A site built mostly on a helix that mixes greasy and charged side chains poses a chemical problem: a binder must cover the nonpolar surface without stranding the charges beside it. Here the target was a pyridoxamine 5'-phosphate oxidase N-terminal domain-containing protein from Lactobacillales, and the binder was a nanobody. All structures and effects came from computational prediction and scoring, and none was confirmed by experiment.

Target sequence: MNYSEELEKTFFRISKKGIAVIATSYKDDISIRPVSVVLYDGKIAFQTSTKLLKYQQIKKNPHVALSVDNISIQCIATIKDHPLKEKIFIDLFKNKHKSSFDNYSHMKSNRVIELEPLKIQRWDYIDKEPYIVTLNLKEKTIQKERYQHDLED

Starting nanobody: QVQLVESGGGLVQAGDSLRLACAASGITFDDYAMGWFRQAPGKEREYIARIGVILRFAYYADSVKGRYTISRDNAKNTAYLQMNSLKPEDTANYYCAANDPLISSTPPSSWAYWGQGTQVTVSS

Computed backbone of the complex, before any changes:
Amino acid sequence: MNYSEELEKTFFRISKKGIAVIATSYKDDISIRPVSVVLYDGKIAFQTSTKLLKYQQIKKNPHVALSVDNISIQCIATIKDHPLKEKIFIDLFKNKHKSSFDNYSHMKSNRVIELEPLKIQRWDYIDKEPYIVTLNLKEKTIQKERYQHDLED
Amino acid sequence: QVQLVESGGGLVQAGDSLRLACAASGITFDDYAMGWFRQAPGKEREYIARIGVILRFAYYADSVKGRYTISRDNAKNTAYLQMNSLKPEDTANYYCAANDPLISSTPPSSWAYWGQGTQVTVSS
């Protein structure tokens, strides 16, 4: 099993979907919502207003999680500049999310949030058998384990 | 209609460099990994390089590693193969191809689209 090939496949699936559910938290306050994402340089990025709960929570706790279909991702967030000042982001975002670009990217309160993935887990079916694939991005390791039901309920 | 068109082949001396280009049309270029194969006379087609879509991870066959560099320019819908320190054994017809990133790249049959090829001849 090749880490680089499986990481590329995973990022490609996220990019094709273009929408991820992000979980943010501060203390006991946990919240989720969809965000429009683009991918570049091994990172996942979206734009948001500084006035929204997700921004405020990220500012205080940069540990976030994403969900896309059968993929879960633990990330650490970095607050960047205004979307129109982030050239790589905005070029991709305009192409992928034109309606959101037209309606929101110009708004003064918006910031780009870059997410660095730390750990990815996929629930895959191969020949109708369930597998859990885990990628650790710090260690650059991959594990593929057949999921086995416990016989005890 | 999908087309992959190679260019930049030719006759060169051993030790020279060449840059091949593969211009794509009729596909969403950002949806495909791009690769290069070569076939010398009387030999089977050799998978030599691949570049991914999102991550710029590159694969190289051992026969070309360290001498060849694959790259892509998504704004121009073009993949490139920079070939340095060319040897007579690099003489071959070079083909670009496009591969669905969700499918294994190992068998040539898993590559969806192919160019017509460009000849590279390296004289001693």

Residues are numbered sequentially along each chain, without an antibody numbering scheme. In the starting model, the nanobody's CDR2 loop lay against the target's first helix, and the backbone of its V53, I54 and L55 hydrogen-bonded to target E8. CDR1 supplied a salt bridge to target K16, while CDR3 covered target F12 and R13. Each mutant was compared with the parent, meaning the best design up to that point.

## Mutant 1: G52N and L55H

In CDR2, G52 only grazed target E8, whereas L55 lay against target L7, E8 and F11. The pair of substitutions was predicted to diminish binding sharply, and the starting design remained the parent. The mutant could not be placed reliably on the target. Polar histidine may have been a poor match for the greasy L7 and F11.

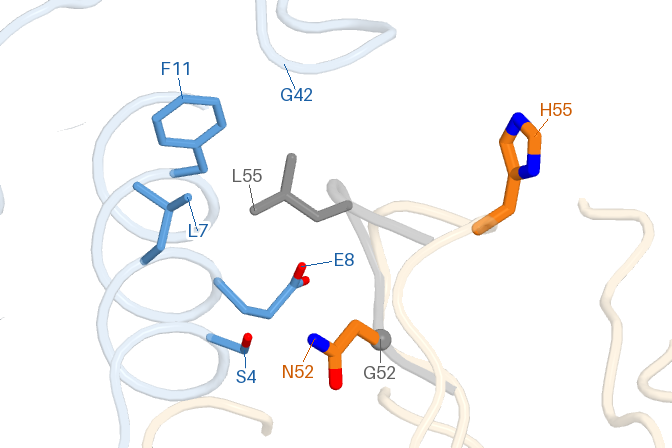
L55H and G52N laid onto the parent's pose near target L7, E8 and F11, with old side chains gray, new ones orange and target residues blue. Throughout, dashed lines are the polar contacts of just the one model drawn; the description keeps to bonds found in a majority of the models.

## Mutant 2: G52Q and V53G

Glutamine replaced the same glycine, and glycine replaced V53, which touched target F12. The predicted effect was negative. No trustworthy pose emerged, but removing valine's side chain could have both uncovered F12 and loosened the loop around E8.

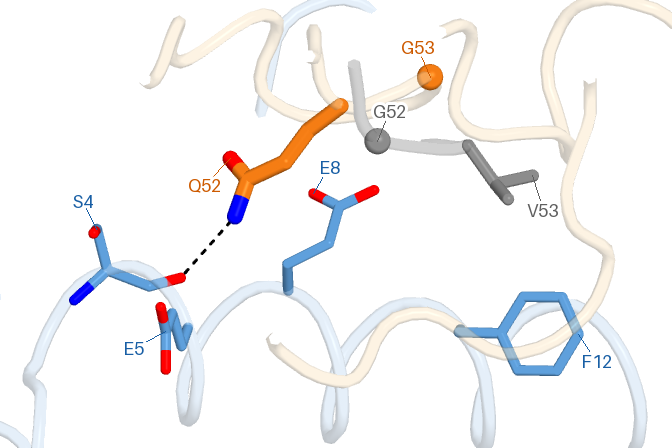
G52Q and V53G with target S4, E5, E8 and F12.

## Mutant 3: L55F and L102F

Two leucines became phenylalanines: L55, beside target L7 and F11, and L102 in CDR3, against target F12 and R13. This mutant was far inferior by the score, and its position on the target was uncertain. Both sites stayed hydrophobic, which suggested that shape mattered at one or both.

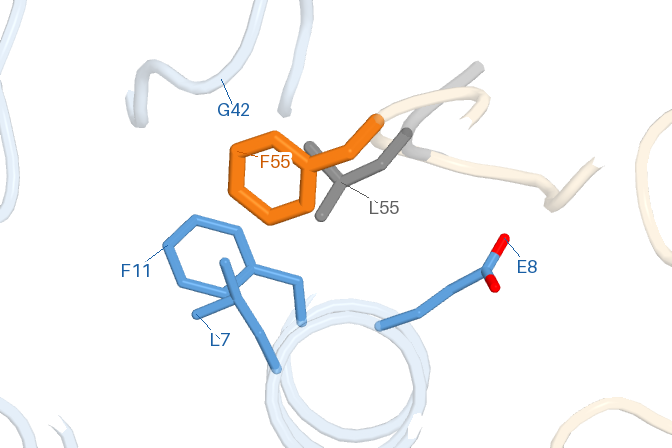
L55F with target L7, E8, F11 and G42.

## Mutant 4: L55Y and F57Y

Tyrosines replaced L55, at target L7, E8 and F11, and F57, which rested on target S4 and L7. Together they were predicted to diminish binding. Without a dependable pose the cause stayed open, though a ring at 55 had again accompanied a loss.

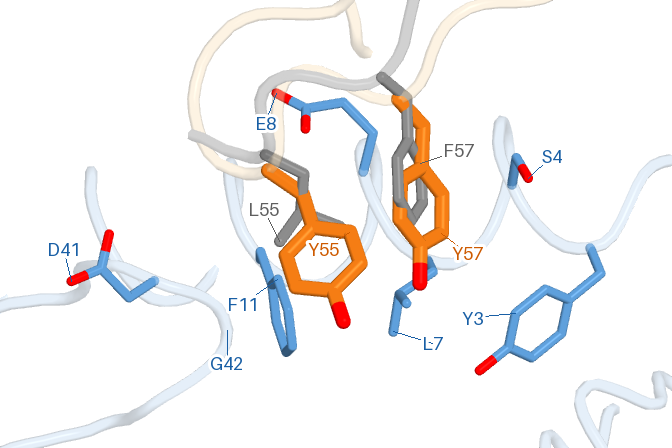
L55Y and F57Y near target S4, L7, E8 and F11.

## Mutant 5: D30W and V53M

D30 in CDR1 only brushed target F12, while V53 sat against it. The mutant was inferior by the score and had no convincing pose. Either larger side chain might have crowded the area around F12.

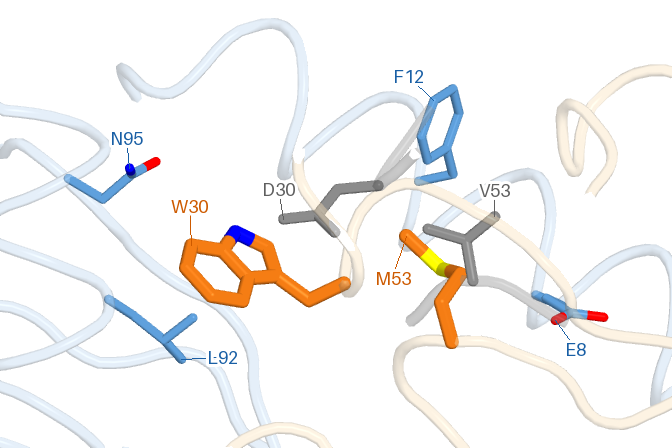
V53M and D30W with target E8, F12, L92 and N95.

## Mutant 6: L55Y and L102A

Tyrosine again replaced the leucine facing target L7 and F11, and alanine replaced the one covering target F12 and R13. The predicted effect was negative, with no settled binding geometry. Alanine probably reached too little of F12, but the change at 55 could also have been responsible.

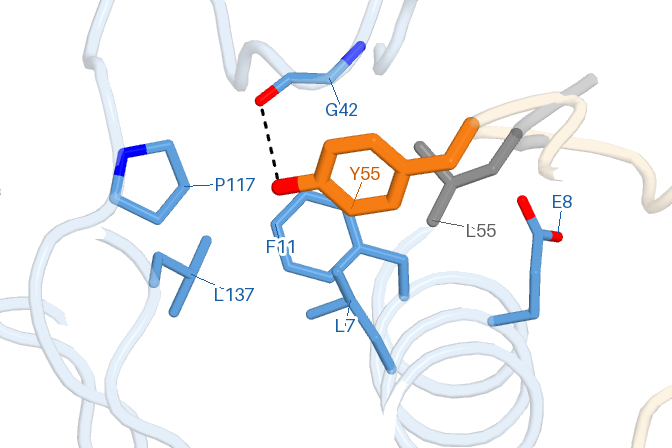
L55Y near target L7, E8, F11 and G42.

## Mutant 7: D31W and L102V

D31 formed the salt bridge to target K16, and L102 contacted target F12 and R13. These substitutions were predicted to diminish binding, and the complex could not be modelled with confidence. Tryptophan cannot replace a negative charge, and valine is shorter than leucine, so either could have cost a contact.

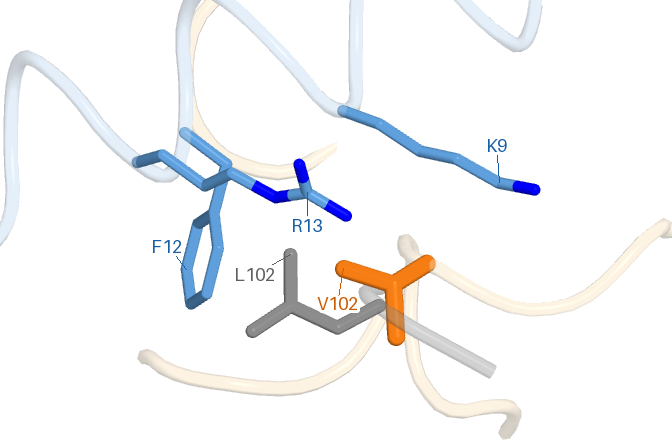
L102V with target K9, F12 and R13.

## Mutant 8: G52F and F57Y

G52, scarcely in contact with target E8, received a ring, and F57, on target S4 and L7, received a hydroxyl group. The pair was predicted to boost binding greatly, and this mutant became the parent.

F52 lay across target S4, E5 and E8, while Y57 kept only a light touch on S4. Elsewhere, the nanobody's R50 gained a salt bridge to target E5, D31 met target F12, and I54 closed against target E8. The new ring plausibly filled space that glycine had left empty, since even glutamates offer nonpolar methylene groups to rest on. Neither substitution was tested alone, however.

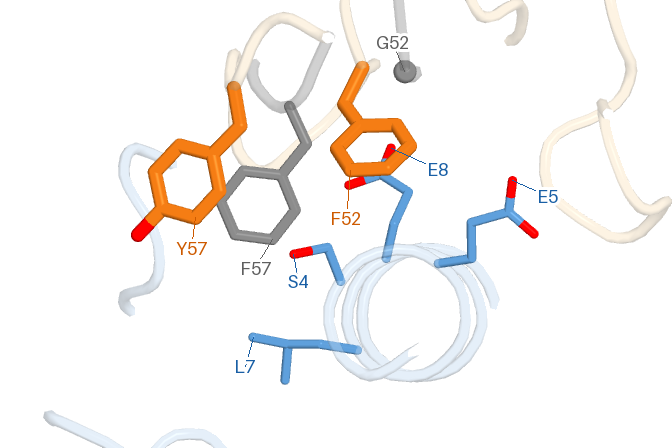
G52F and F57Y with target S4, E5, L7 and E8.

## Mutant 9: L55P and S104R

L55 still gave target E8 a backbone hydrogen bond, and S104 in CDR3 lightly touched target E5 and K9. The predicted effect was strongly negative, so mutant 8 remained the parent. No reliable pose was found. Proline lacks the amide hydrogen needed to donate such a bond, and arginine may have been repelled by K9.

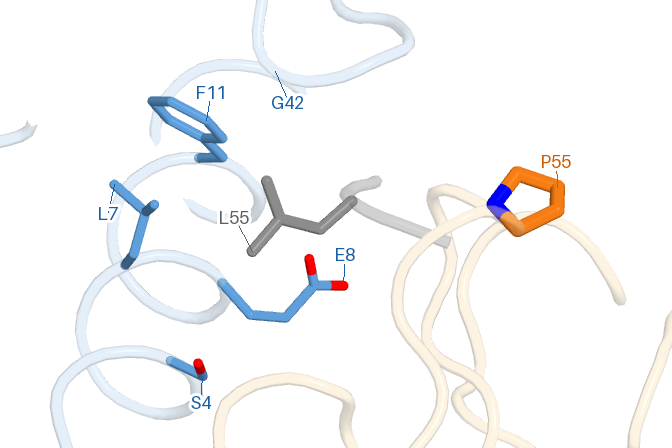
L55P laid onto the parent's pose near target L7, E8 and F11.

## Mutant 10: F52L and V53I

F52 spanned target S4, E5 and E8, and V53 adjoined target F12. The mutant proved inferior by the score. I53 kept valine's contacts and Y57 settled onto S4, but L52 reached only E8. Lost coverage at 52 was therefore the likelier cause.

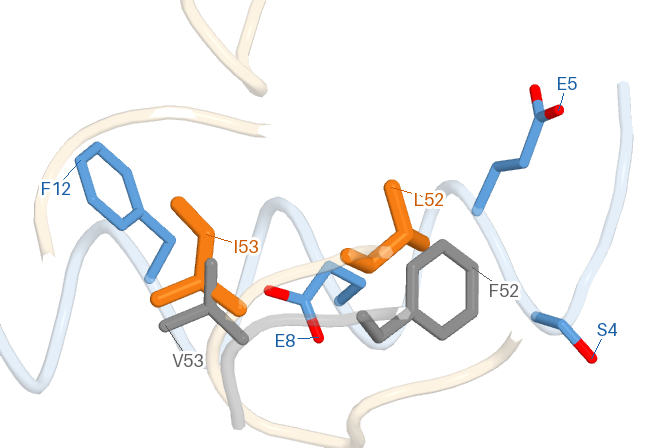
F52L and V53I with target S4, E5, E8 and F12.

## Mutant 11: D31L and L102D

This pair exchanged the chemistry of D31, which contacted target F12 and K16, and L102, against target F12 and R13. It was predicted to diminish binding severely and yielded no credible pose. Leaving K16 without its partner and putting a charge beside F12 were both plausible penalties.

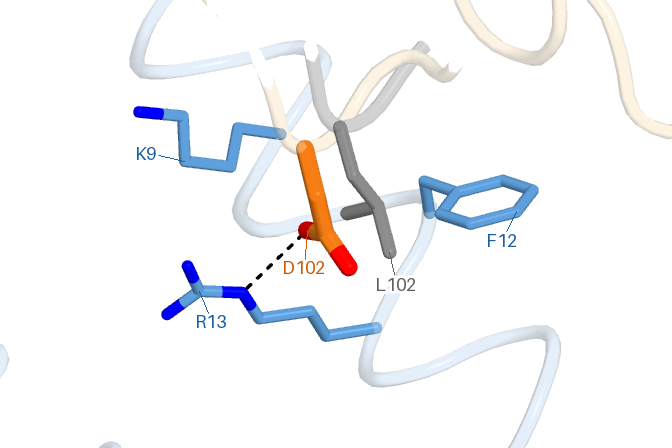
L102D with target K9, F12 and R13.

## Mutant 12: F52N and Y57W

The parent's F52 covered target S4, E5 and E8, while Y57 just reached S4. By the score, the mutant was far inferior. W57 spread over target Y3, S4 and L7, and the nanobody's Y59 hydrogen-bonded to S4, but N52 retained only E8. The added contacts apparently could not make up for losing the ring at 52, although tryptophan may have carried its own cost.

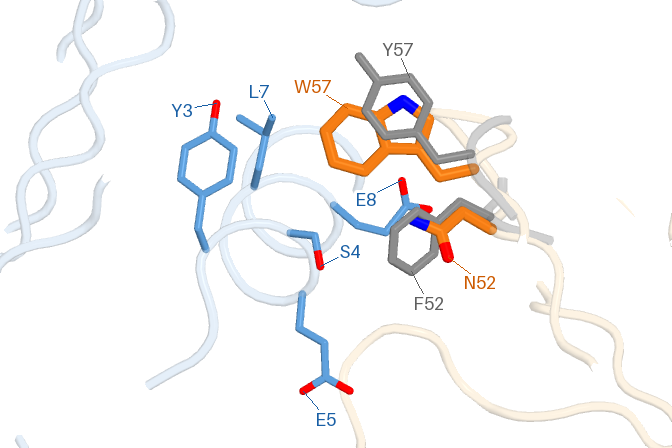
F52N and Y57W with target Y3, S4, E5, L7 and E8.

## Mutant 13: Y59V and T106V

Neither Y59 in CDR2 nor T106 in CDR3 had a steady contact with the target. The predicted effect was strongly positive, and both valines were carried forward in the new parent.

V59 merely skimmed target E5 and V106 made no lasting contact, so their own contacts did not explain the gain. The nanobody's R56 added a backbone hydrogen bond to target E8, and Y57 came to rest on target S4 and E5. Meanwhile, D31 lost its contact with target F12, F52 with S4, and I54 its side-on contact with E8. One or both valines may have let CDR2 seat differently.

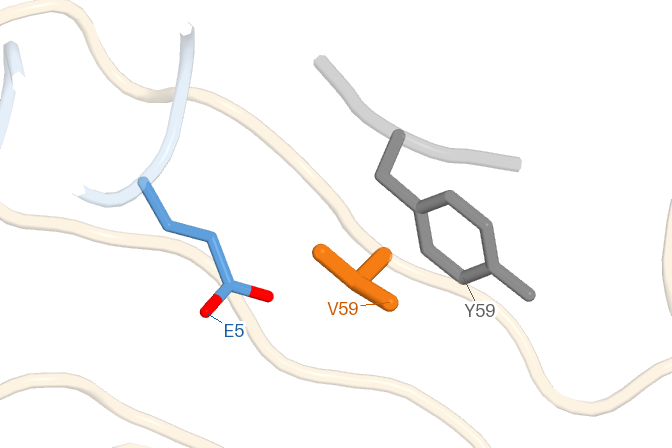
Y59V with target E5.

## Mutant 14: I54F and R56D

I54 nestled among target F11, F12 and L39, and both it and R56 bonded to target E8 through the backbone. The substitutions were predicted to diminish binding, leaving mutant 13 as the parent. Both bonds survived, F54 additionally reached target S15, and Y57 hydrogen-bonded to target N2, so the contacts offered no clear explanation. An aspartate near the acidic E8 may have been unfavorable.

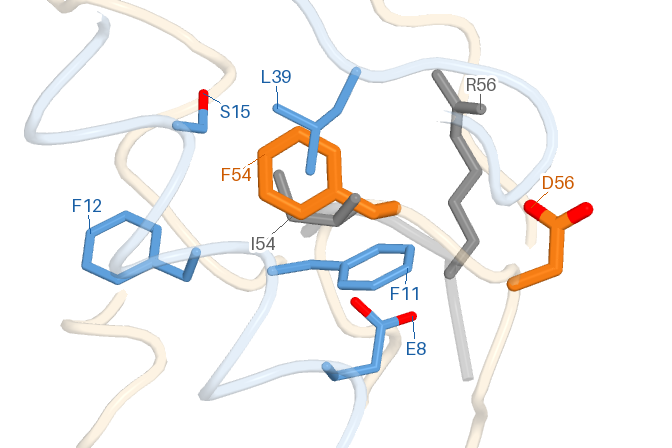
I54F and R56D with target E8, F11, F12, S15 and L39.

## Mutant 15: V53A and S104R

In this parent, V53 only grazed target E8 and F12, while S104 hydrogen-bonded to target K9. The predicted effect was large and negative. A53 no longer reached F12, and R104 lost the bond to K9 and only brushed target E5. A small hydroxyl probably suited the lysine better than another positive charge did.

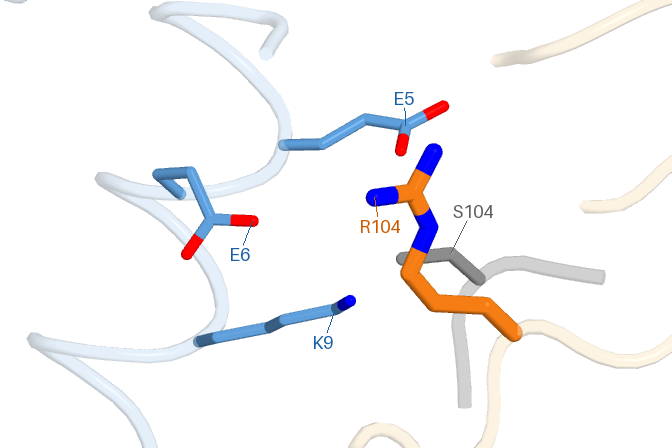
S104R with target E5, E6 and K9.

## Mutant 16: L102D and I103T

L102 lay against target K9, F12 and R13, whereas I103 had no steady partner. This mutant was inferior by the score. D102 formed a salt bridge with R13 but gave up K9 and F12, and T103 stayed clear of the target. An exposed ion pair seemed a poor trade for hydrophobic coverage.

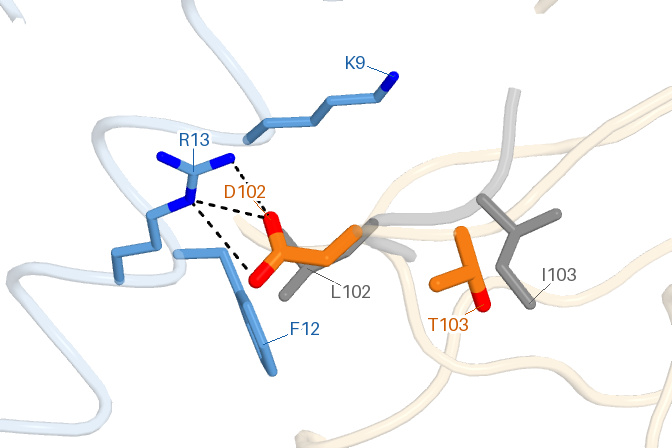
L102D and I103T with target K9, F12 and R13.

## Mutant 17: D30F and F52K

D30 was marginally in touch with target F12, and F52 rested on target E5 and E8. The pair was predicted to diminish binding markedly. F30 reached target L92, and K52 made a salt bridge to E5 while still touching E8, which I54 also pressed against. However, R56 and Y57 lost their backbone hydrogen bonds to E8, and Y57 no longer lay against it. The ring at 52 may have helped hold that stretch of loop in place.

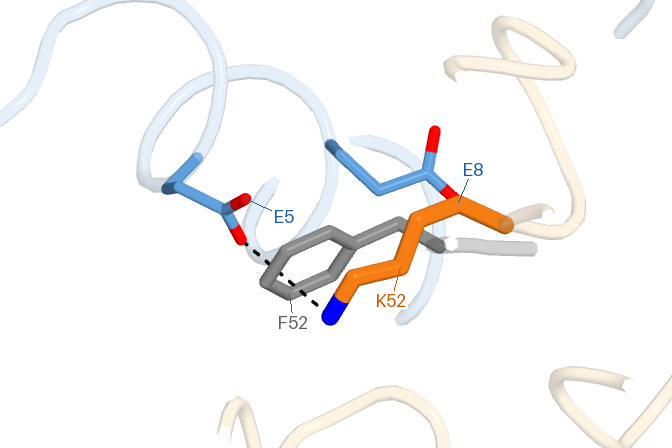
F52K with target E5 and E8.

## The resulting design

Mutant 13, carrying G52F, F57Y, Y59V and T106V, was the best overall. It was far superior to the start by the score, and its interface was predicted with confidence.

Final nanobody: QVQLVESGGGLVQAGDSLRLACAASGITFDDYAMGWFRQAPGKEREYIARIFVILRYAVYADSVKGRYTISRDNAKNTAYLQMNSLKPEDTANYYCAANDPLISSVPPSSWAYWGQGTQVTVSS

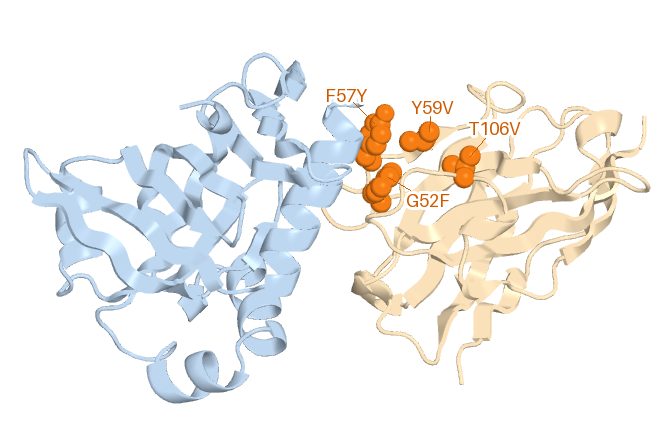
The final complex, with the target pale blue, the nanobody pale orange and the side chains that differ from the start as orange spheres.

## What the predictions favored

The predictions favored a CDR2 loop that held target E8 through backbone hydrogen bonds from positions 54 to 57, flanked by nonpolar side chains. These were phenylalanine at 52 over target E5 and E8, isoleucine at 54 against target F11, F12 and L39, and leucine at 55 against target L7 and F11. Tyrosine at 57 covered target S4, E5 and E8, with valine at 59 nearby. In CDR3, P101 and L102 covered target F12. The preferred polar partners were D31 for target K16 and S104 for target K9.

Because substitutions came in pairs, the warnings apply to single positions only tentatively. The predictions disfavored rings or proline at 55, leucine or polar residues in place of F52, any tested replacement of V53 or L102, loss of the charge at 31, and arginine at 104. New salt bridges were not favored where they came at the expense of nonpolar coverage.